Researcher: This site on ribosomal protein uL23 from Endomicrobium trichonymphae mixes charged side chains, hydrophobic patches and exposed backbone. How does an antibody Fv satisfy all three?

The target: MDIRNIIKRPIVTEKAVLMKEKSNKYTFVVDKSANKFQIKYAVETLFNVKVKSVHTSNCVGKSLKVGRYAAGYRSDWKKAIVKLGKGQEIQLADKV

The starting Fv: VH: QVQLQESGPGLVKPSETLSLTCAVSGHTDYSRALWGWIRQPPGRGLEWIGSIVYLGIIATNPSLKSRATISVDTSKNQFSLKLNSVTAADTAVYYCARGDADNLLFDYWGQGTLVTVSS VL: DIQLTQSPSFLSASVGDRVTIICRASQGIENYLAWYQQKPGKAPKLLIYAASKLQSGVPSRFSGSGSGTEFTLTISSLQPEDFATYYCQQGLSYQLTFGQGTKVEIK

Computed backbone of the complex, before any changes:
């Protein structure tokens, strides 16, 4: 898998920001087929950091129903929570 | 098509802040864009200063990380560099550049602006 | 970080010569290498990306090869407009680096 396609974007929810501040953990949307070792390699290589651990979760896409009809469906997706080594950080830009 | 233009003071006093803005025209898709600052001291090679990779990630040259701030304003199609506490060693031509995040390369460059650090 | 070393730093060649410039990386960078040409007083111009792919509008006499740690830029028949400085640049890491440059001069 191309290293550029493993890490799709950062997740910057309030929960994710707290994990960054308290535990040096960064949350990303990742490719659904990526495993923990590929994610570790990608983060270490792209950001030039040391990764202590990776946790992944498969997140279910939501369906939207209107009455008895299914109105839409969002794709399933995968997230990764990546803990960095001491003194390591990744700089994230604020969205405007 | 895509055009980039650096602007800012050409002369900066030592210990002050060098501040540059890059205006971008002809392209507004920032989803996978790379926006970078590169400098070149007179007669010397290219030195990468920093980039905004995807609008959520900033990377900065470790040798400049404590002094350099890179930001983007997508509503104005502009990105900026601030470099604090400058010395004569920061005298260079400064380029802004754009590329794509898939290859991490720069295919569009501004013409460059000389910034001289002198009393 | 990933260091790039170009060789030679200078070369002198005649119009029509085959010119070869080497870029070596301090660690494997797969094919994430670009080549730029810079003429005096001008911004760099992208020539080659992904180690071997020719940028649009670049003459076919330019070619790139290599992967991993060793890369080559070749000019098959040097033209008067090719006297310039050439830089390699790695794009594996978001912490980008340039080679020190190779100046190509007329003999």

Modeller: The structures and outcomes here are all computed, with no experimental confirmation. Numbering runs sequentially along each chain. Initially, the light chain meets target Asp2, Ile3, Arg4 and the stretch from Thr45 to Asn48. The heavy chain reaches target Arg4, Phe47, Gln91 and Ala93.

Researcher: What happens with heavy-chain R32W and I58N?

Modeller: The mutant underperforms the parent in silico by a wide margin. In CDR-H1, Arg32 grazes target Arg4, while tryptophan finds no stable contact. In CDR-H2, Ile58 lies against target Gln91 and Ala93 and forms a backbone hydrogen bond with Gln91. Asparagine keeps only the Gln91 packing, so this site may prefer a hydrophobic side chain.

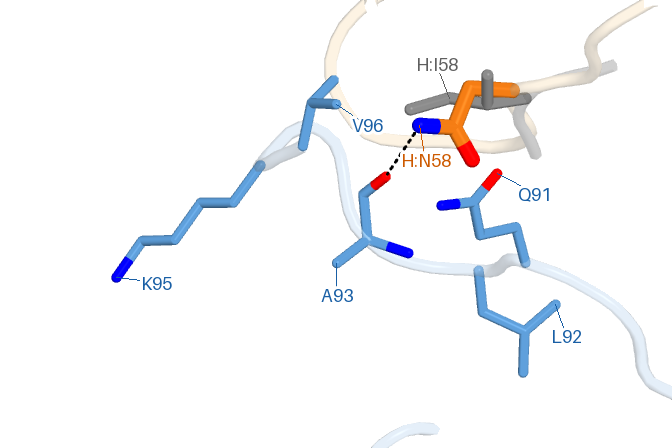
Heavy-chain I58N near Gln91, Leu92 and Ala93, with the old side chain gray, the new one orange and target residues blue. The close-ups each come from a single predicted structure, whose polar contacts are dashed; the text goes by what most predictions agree on, which may be fewer bonds.

Researcher: And heavy-chain Y54N with light-chain Y32K?

Modeller: They match the parent in silico. Asn54 gains a hydrogen bond to the backbone of target Lys8. In CDR-L1, Tyr32 hydrogen-bonds to target Asp2 and covers Ile3 and Arg4. Lysine forms a salt bridge with Asp2 but brings positive charge near Arg4, so gains and costs may cancel.

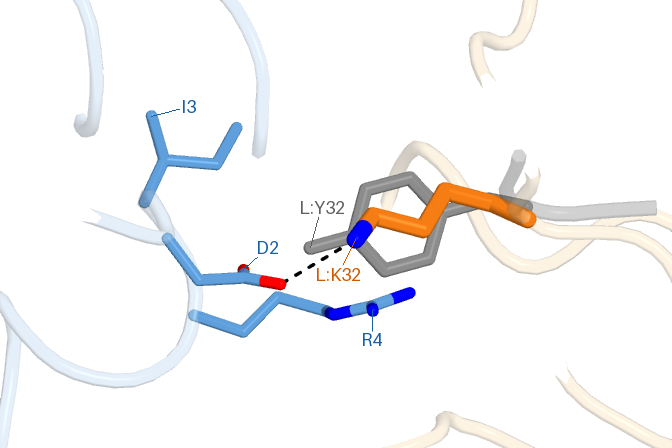
Light-chain Y32K beside target Asp2, Ile3 and Arg4.

Researcher: What about heavy-chain G56L and light-chain Y32F?

Modeller: The result is about level in silico. Leu56 keeps glycine's backbone hydrogen bond with target Ala93 and adds contact with Pro10. Phe32 retains its packing but lacks the hydroxyl that bonds to target Asp2.

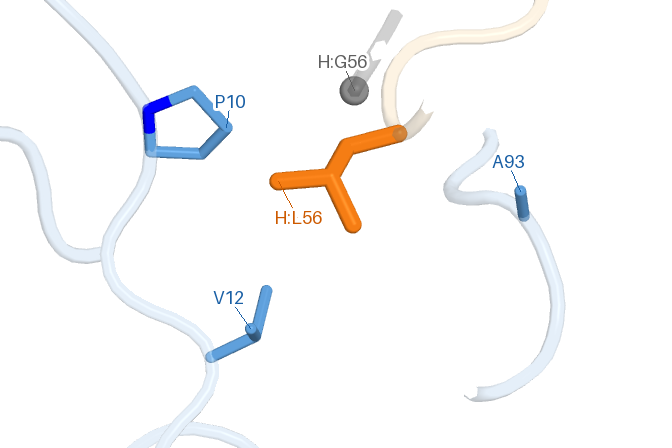
Heavy-chain G56L near target Pro10, Val12 and Ala93.

Researcher: Suppose heavy-chain G56A accompanies light-chain Y32F instead?

Modeller: Again there is no clear difference in silico. Alanine also reaches target Pro10 and preserves the Ala93 bond, so leucine's extra bulk seems to add nothing.

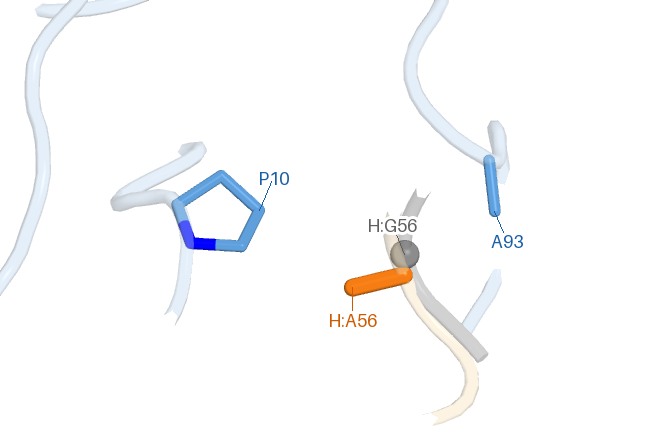
Heavy-chain G56A beside target Pro10 and Ala93.

Researcher: How do light-chain Y32L and L92I fare?

Modeller: This mutant ties with the parent in silico. Leu32 keeps only the contact with target Arg4. In CDR-L3, Ile92 still touches target Thr45, but both it and Gly91 lose backbone hydrogen bonds to Arg4. A new bond from heavy-chain Arg32 to the Arg4 backbone may compensate.

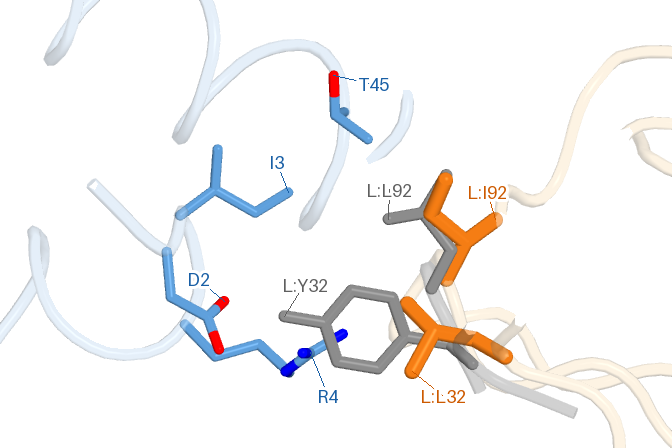
Light-chain L92I and Y32L with target Asp2, Ile3, Arg4 and Thr45.

Researcher: What of heavy-chain Y54H and light-chain E30Y?

Modeller: The pair outperforms the parent in silico and is carried forward. His54, like the tyrosine before it, only brushes target Lys8. Glu30 hardly reaches target Tyr41, whereas Tyr30 rests against Asp2. Replacing an acid with a neutral ring near that aspartate plausibly helps, though neither change appears alone.

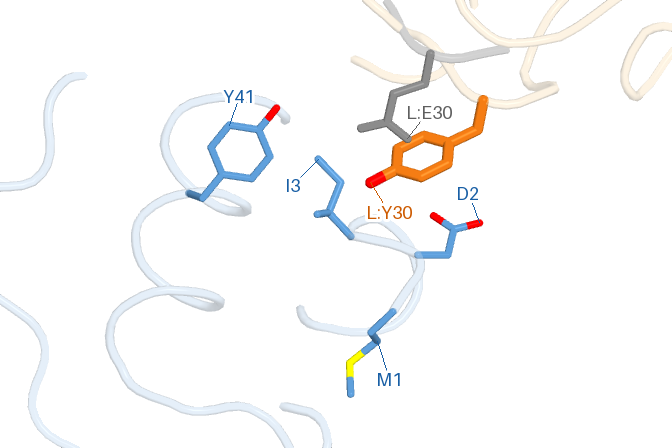
Light-chain E30Y among target Met1, Asp2, Ile3 and Tyr41.

Researcher: On that parent, what do heavy-chain G56E and light-chain S93H do?

Modeller: They underperform badly in silico. Glu56 keeps the bond with target Ala93 but places a charge against nonpolar Pro10. His93 trades serine's hydrogen bond to the target Leu46 backbone for packing against Thr45 and Asn48, and light-chain Gln95 loses its bond to Asn48. Either change could be responsible.

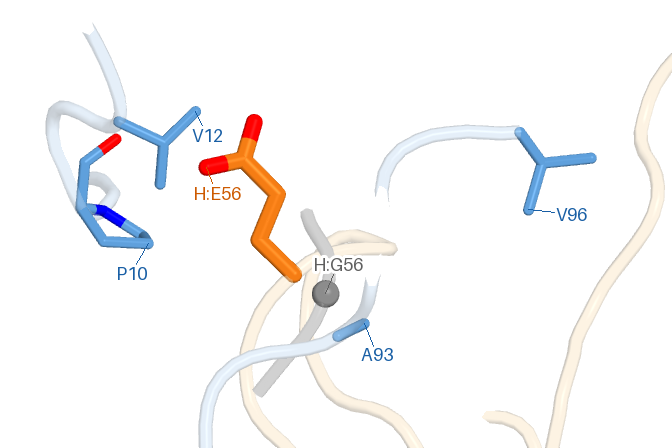
Heavy-chain G56E near target Pro10, Val12, Ala93 and Val96.

Researcher: And heavy-chain I58N with light-chain G91T?

Modeller: This combination underperforms in silico. Thr91 preserves glycine's backbone bond to target Arg4. Asn58 keeps the bond with target Gln91 this time but loses contact with Leu92. Both mutants carrying it fall behind, which suggests a preference for isoleucine without isolating it.

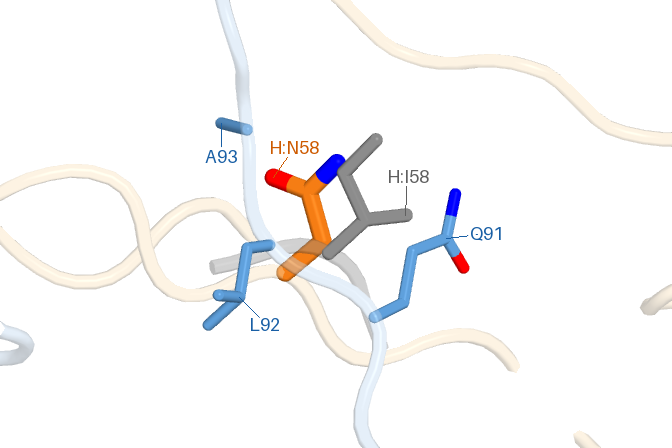
Heavy-chain I58N beside target Gln91, Leu92 and Ala93.

Researcher: What comes of light-chain Y32Q and S93Y?

Modeller: In silico, the mutant underperforms severely. Gln32 gives up target Asp2 and hydrogen-bonds to Arg4 instead. Tyr93 touches target Thr45 but forfeits the Leu46 backbone bond, and the bond from light-chain Gln95 to Asn48 disappears. As with histidine, a ring may be too bulky to replace this serine.

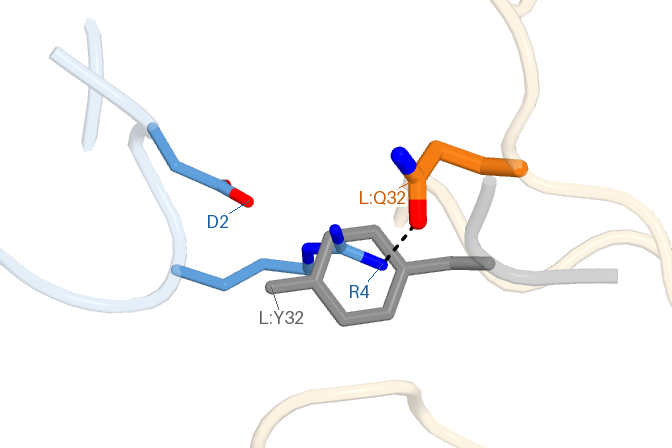
Light-chain Y32Q with target Asp2 and Arg4.

Researcher: How about heavy-chain T60S and light-chain Y30E?

Modeller: Together they underperform in silico. Ser60 loses threonine's hydrogen bond to target Gln91, and restoring Glu30 removes the packing against Asp2. Those losses apparently outweigh a new salt bridge between heavy-chain Lys65 and target Glu89.

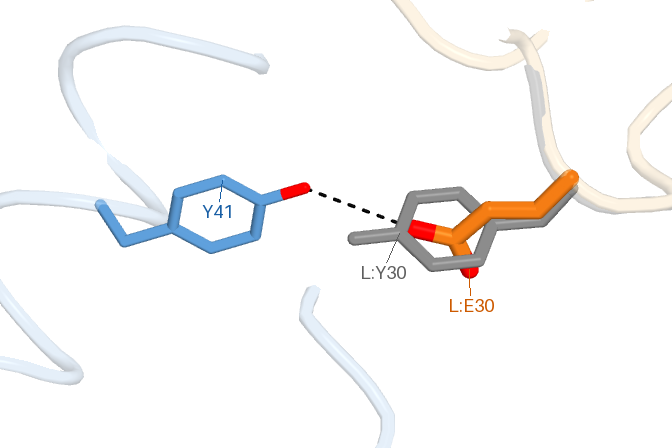
Light-chain Y30E near target Tyr41, with the old binder laid onto the new pose.

Researcher: What about heavy-chain I57V and light-chain Q95L?

Modeller: They keep pace with the parent in silico. The shorter Val57 holds target Phe47 but loses Pro10. Leu95 still lies against target Asn48 without glutamine's hydrogen bond, so that bond looks dispensable.

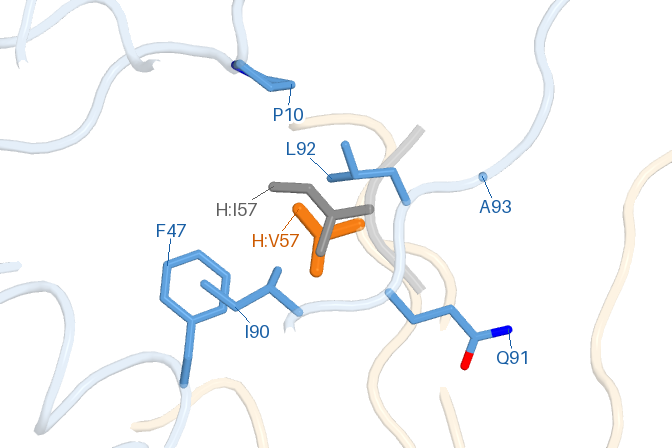
Heavy-chain I57V near target Pro10, Phe47 and Ile90 to Ala93.

Researcher: And heavy-chain R32Y with A33V?

Modeller: This mutant outperforms in silico and becomes the parent. Neither CDR-H1 position touches the target consistently, before or after. Heavy-chain Lys65 gains contact with target Glu89, but the contacts offer no clear explanation.

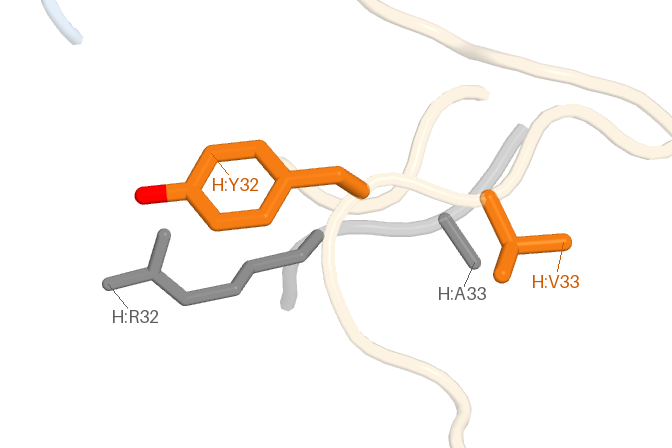
Heavy-chain R32Y and A33V, with no target residue close enough to draw.

Researcher: What follows from light-chain Y32W and Q95N?

Modeller: A large drop, with the mutant underperforming in silico. Trp32 reproduces tyrosine's contacts with target Asp2 and Arg4, while the shorter Asn95 loses both the bond and the packing with Asn48. Since leucine is tolerated at position 95, reach may matter more than polarity there, though tryptophan's bulk could also contribute.

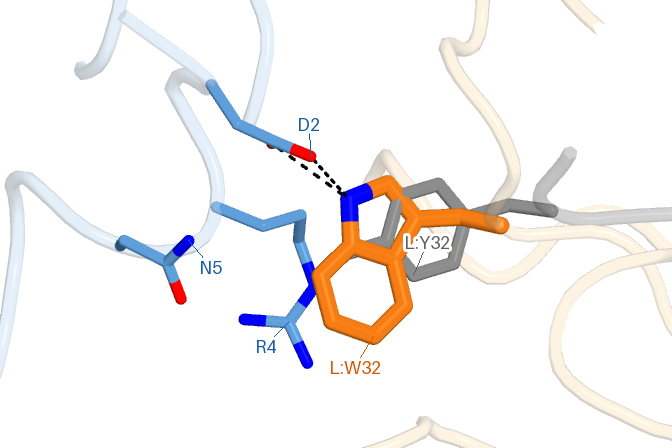
Light-chain Y32W beside target Asp2, Arg4 and Asn5.

Researcher: How do heavy-chain V53T and D102K compare?

Modeller: They outperform the parent in silico, and both are kept. Thr53 just reaches target Val96, where valine has no stable contact. In CDR-H3, position 102 bonds to target Arg4 through its own backbone, which may explain why reversing the charge is tolerated. The gain might come from new packing of heavy-chain Leu55 on target Pro10 and light-chain Leu92 on Leu46.

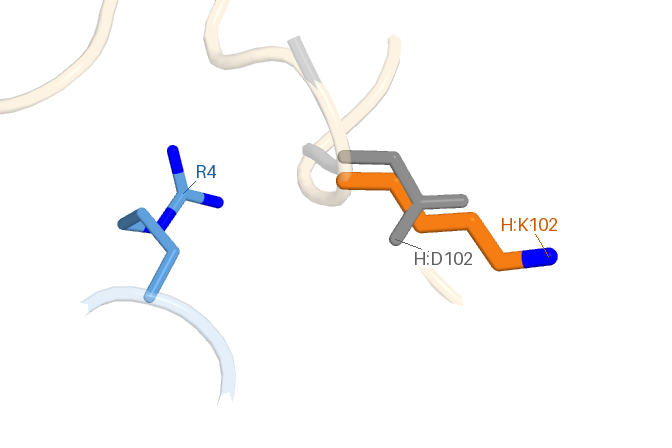
Heavy-chain D102K beside target Arg4.

Researcher: And heavy-chain T53L with N103D?

Modeller: That mutant underperforms sharply in silico. Leu53 loses the slight touch on target Val96, and Asp103, like asparagine, only skims Arg4, forming no salt bridge. Both newly gained leucine contacts vanish, as does light-chain Tyr30's contact with target Asp2, suggesting a shifted fit.

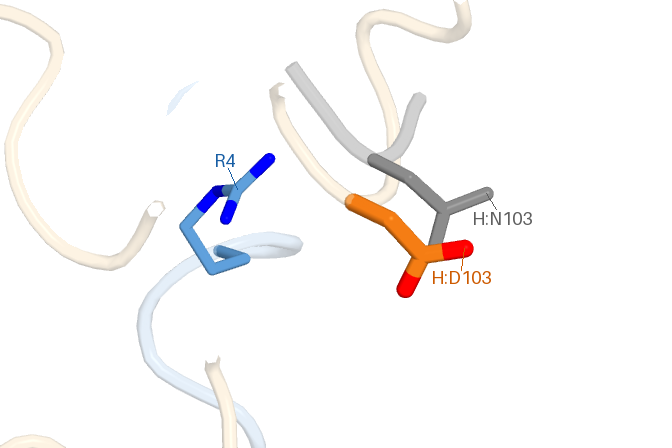
Heavy-chain N103D near target Arg4.

Researcher: Which design is best overall?

Modeller: The one carrying heavy-chain R32Y, A33V, V53T, Y54H and D102K with light-chain E30Y. It far outperforms the start in silico, and its interface is predicted with confidence.

Its sequence: VH: QVQLQESGPGLVKPSETLSLTCAVSGHTDYSYVLWGWIRQPPGRGLEWIGSITHLGIIATNPSLKSRATISVDTSKNQFSLKLNSVTAADTAVYYCARGDAKNLLFDYWGQGTLVTVSS VL: DIQLTQSPSFLSASVGDRVTIICRASQGIYNYLAWYQQKPGKAPKLLIYAASKLQSGVPSRFSGSGSGTEFTLTISSLQPEDFATYYCQQGLSYQLTFGQGTKVEIK

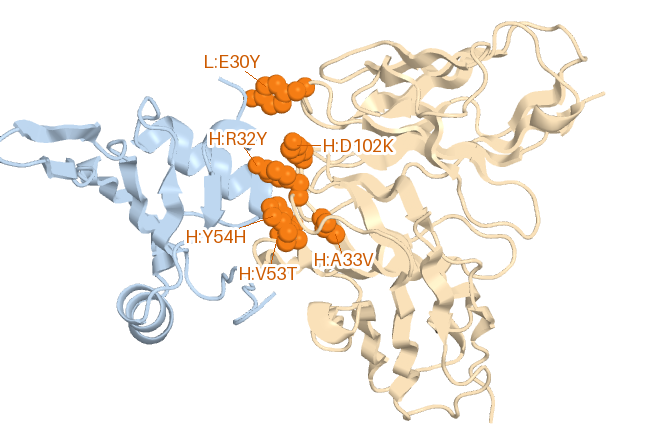
The final complex, with the target pale blue, the binder pale orange and side chains that differ from the start as orange spheres.

Researcher: So what does this target want from a binder?

Modeller: The predictions favor backbone hydrogen bonds to target Arg4 from heavy-chain 101 and 102 and light-chain 91, to Leu46 from light-chain Tyr94, and to Ala93 and Gln91 from heavy-chain 56 and 58. Around these, they favor hydrophobic side chains at heavy-chain 55, 57, 58 and 104 and light-chain 92, covering target Pro10, Phe47, Ala93, Arg4 and Leu46.

In the light chain, they favor tyrosine at 30 beside target Asp2, a small hydrogen-bonding serine at 93, and enough length at 95 to reach Asn48. Tyrosine serves at 32, though several replacements are tolerated.

Because the changes come in pairs, the warnings are tentative. The predictions disfavor rings at light-chain 93, shortening light-chain 95, asparagine at heavy-chain 58, and acids at heavy-chain 56 or light-chain 30. An acid near target Arg4 is not enough to secure a predicted gain.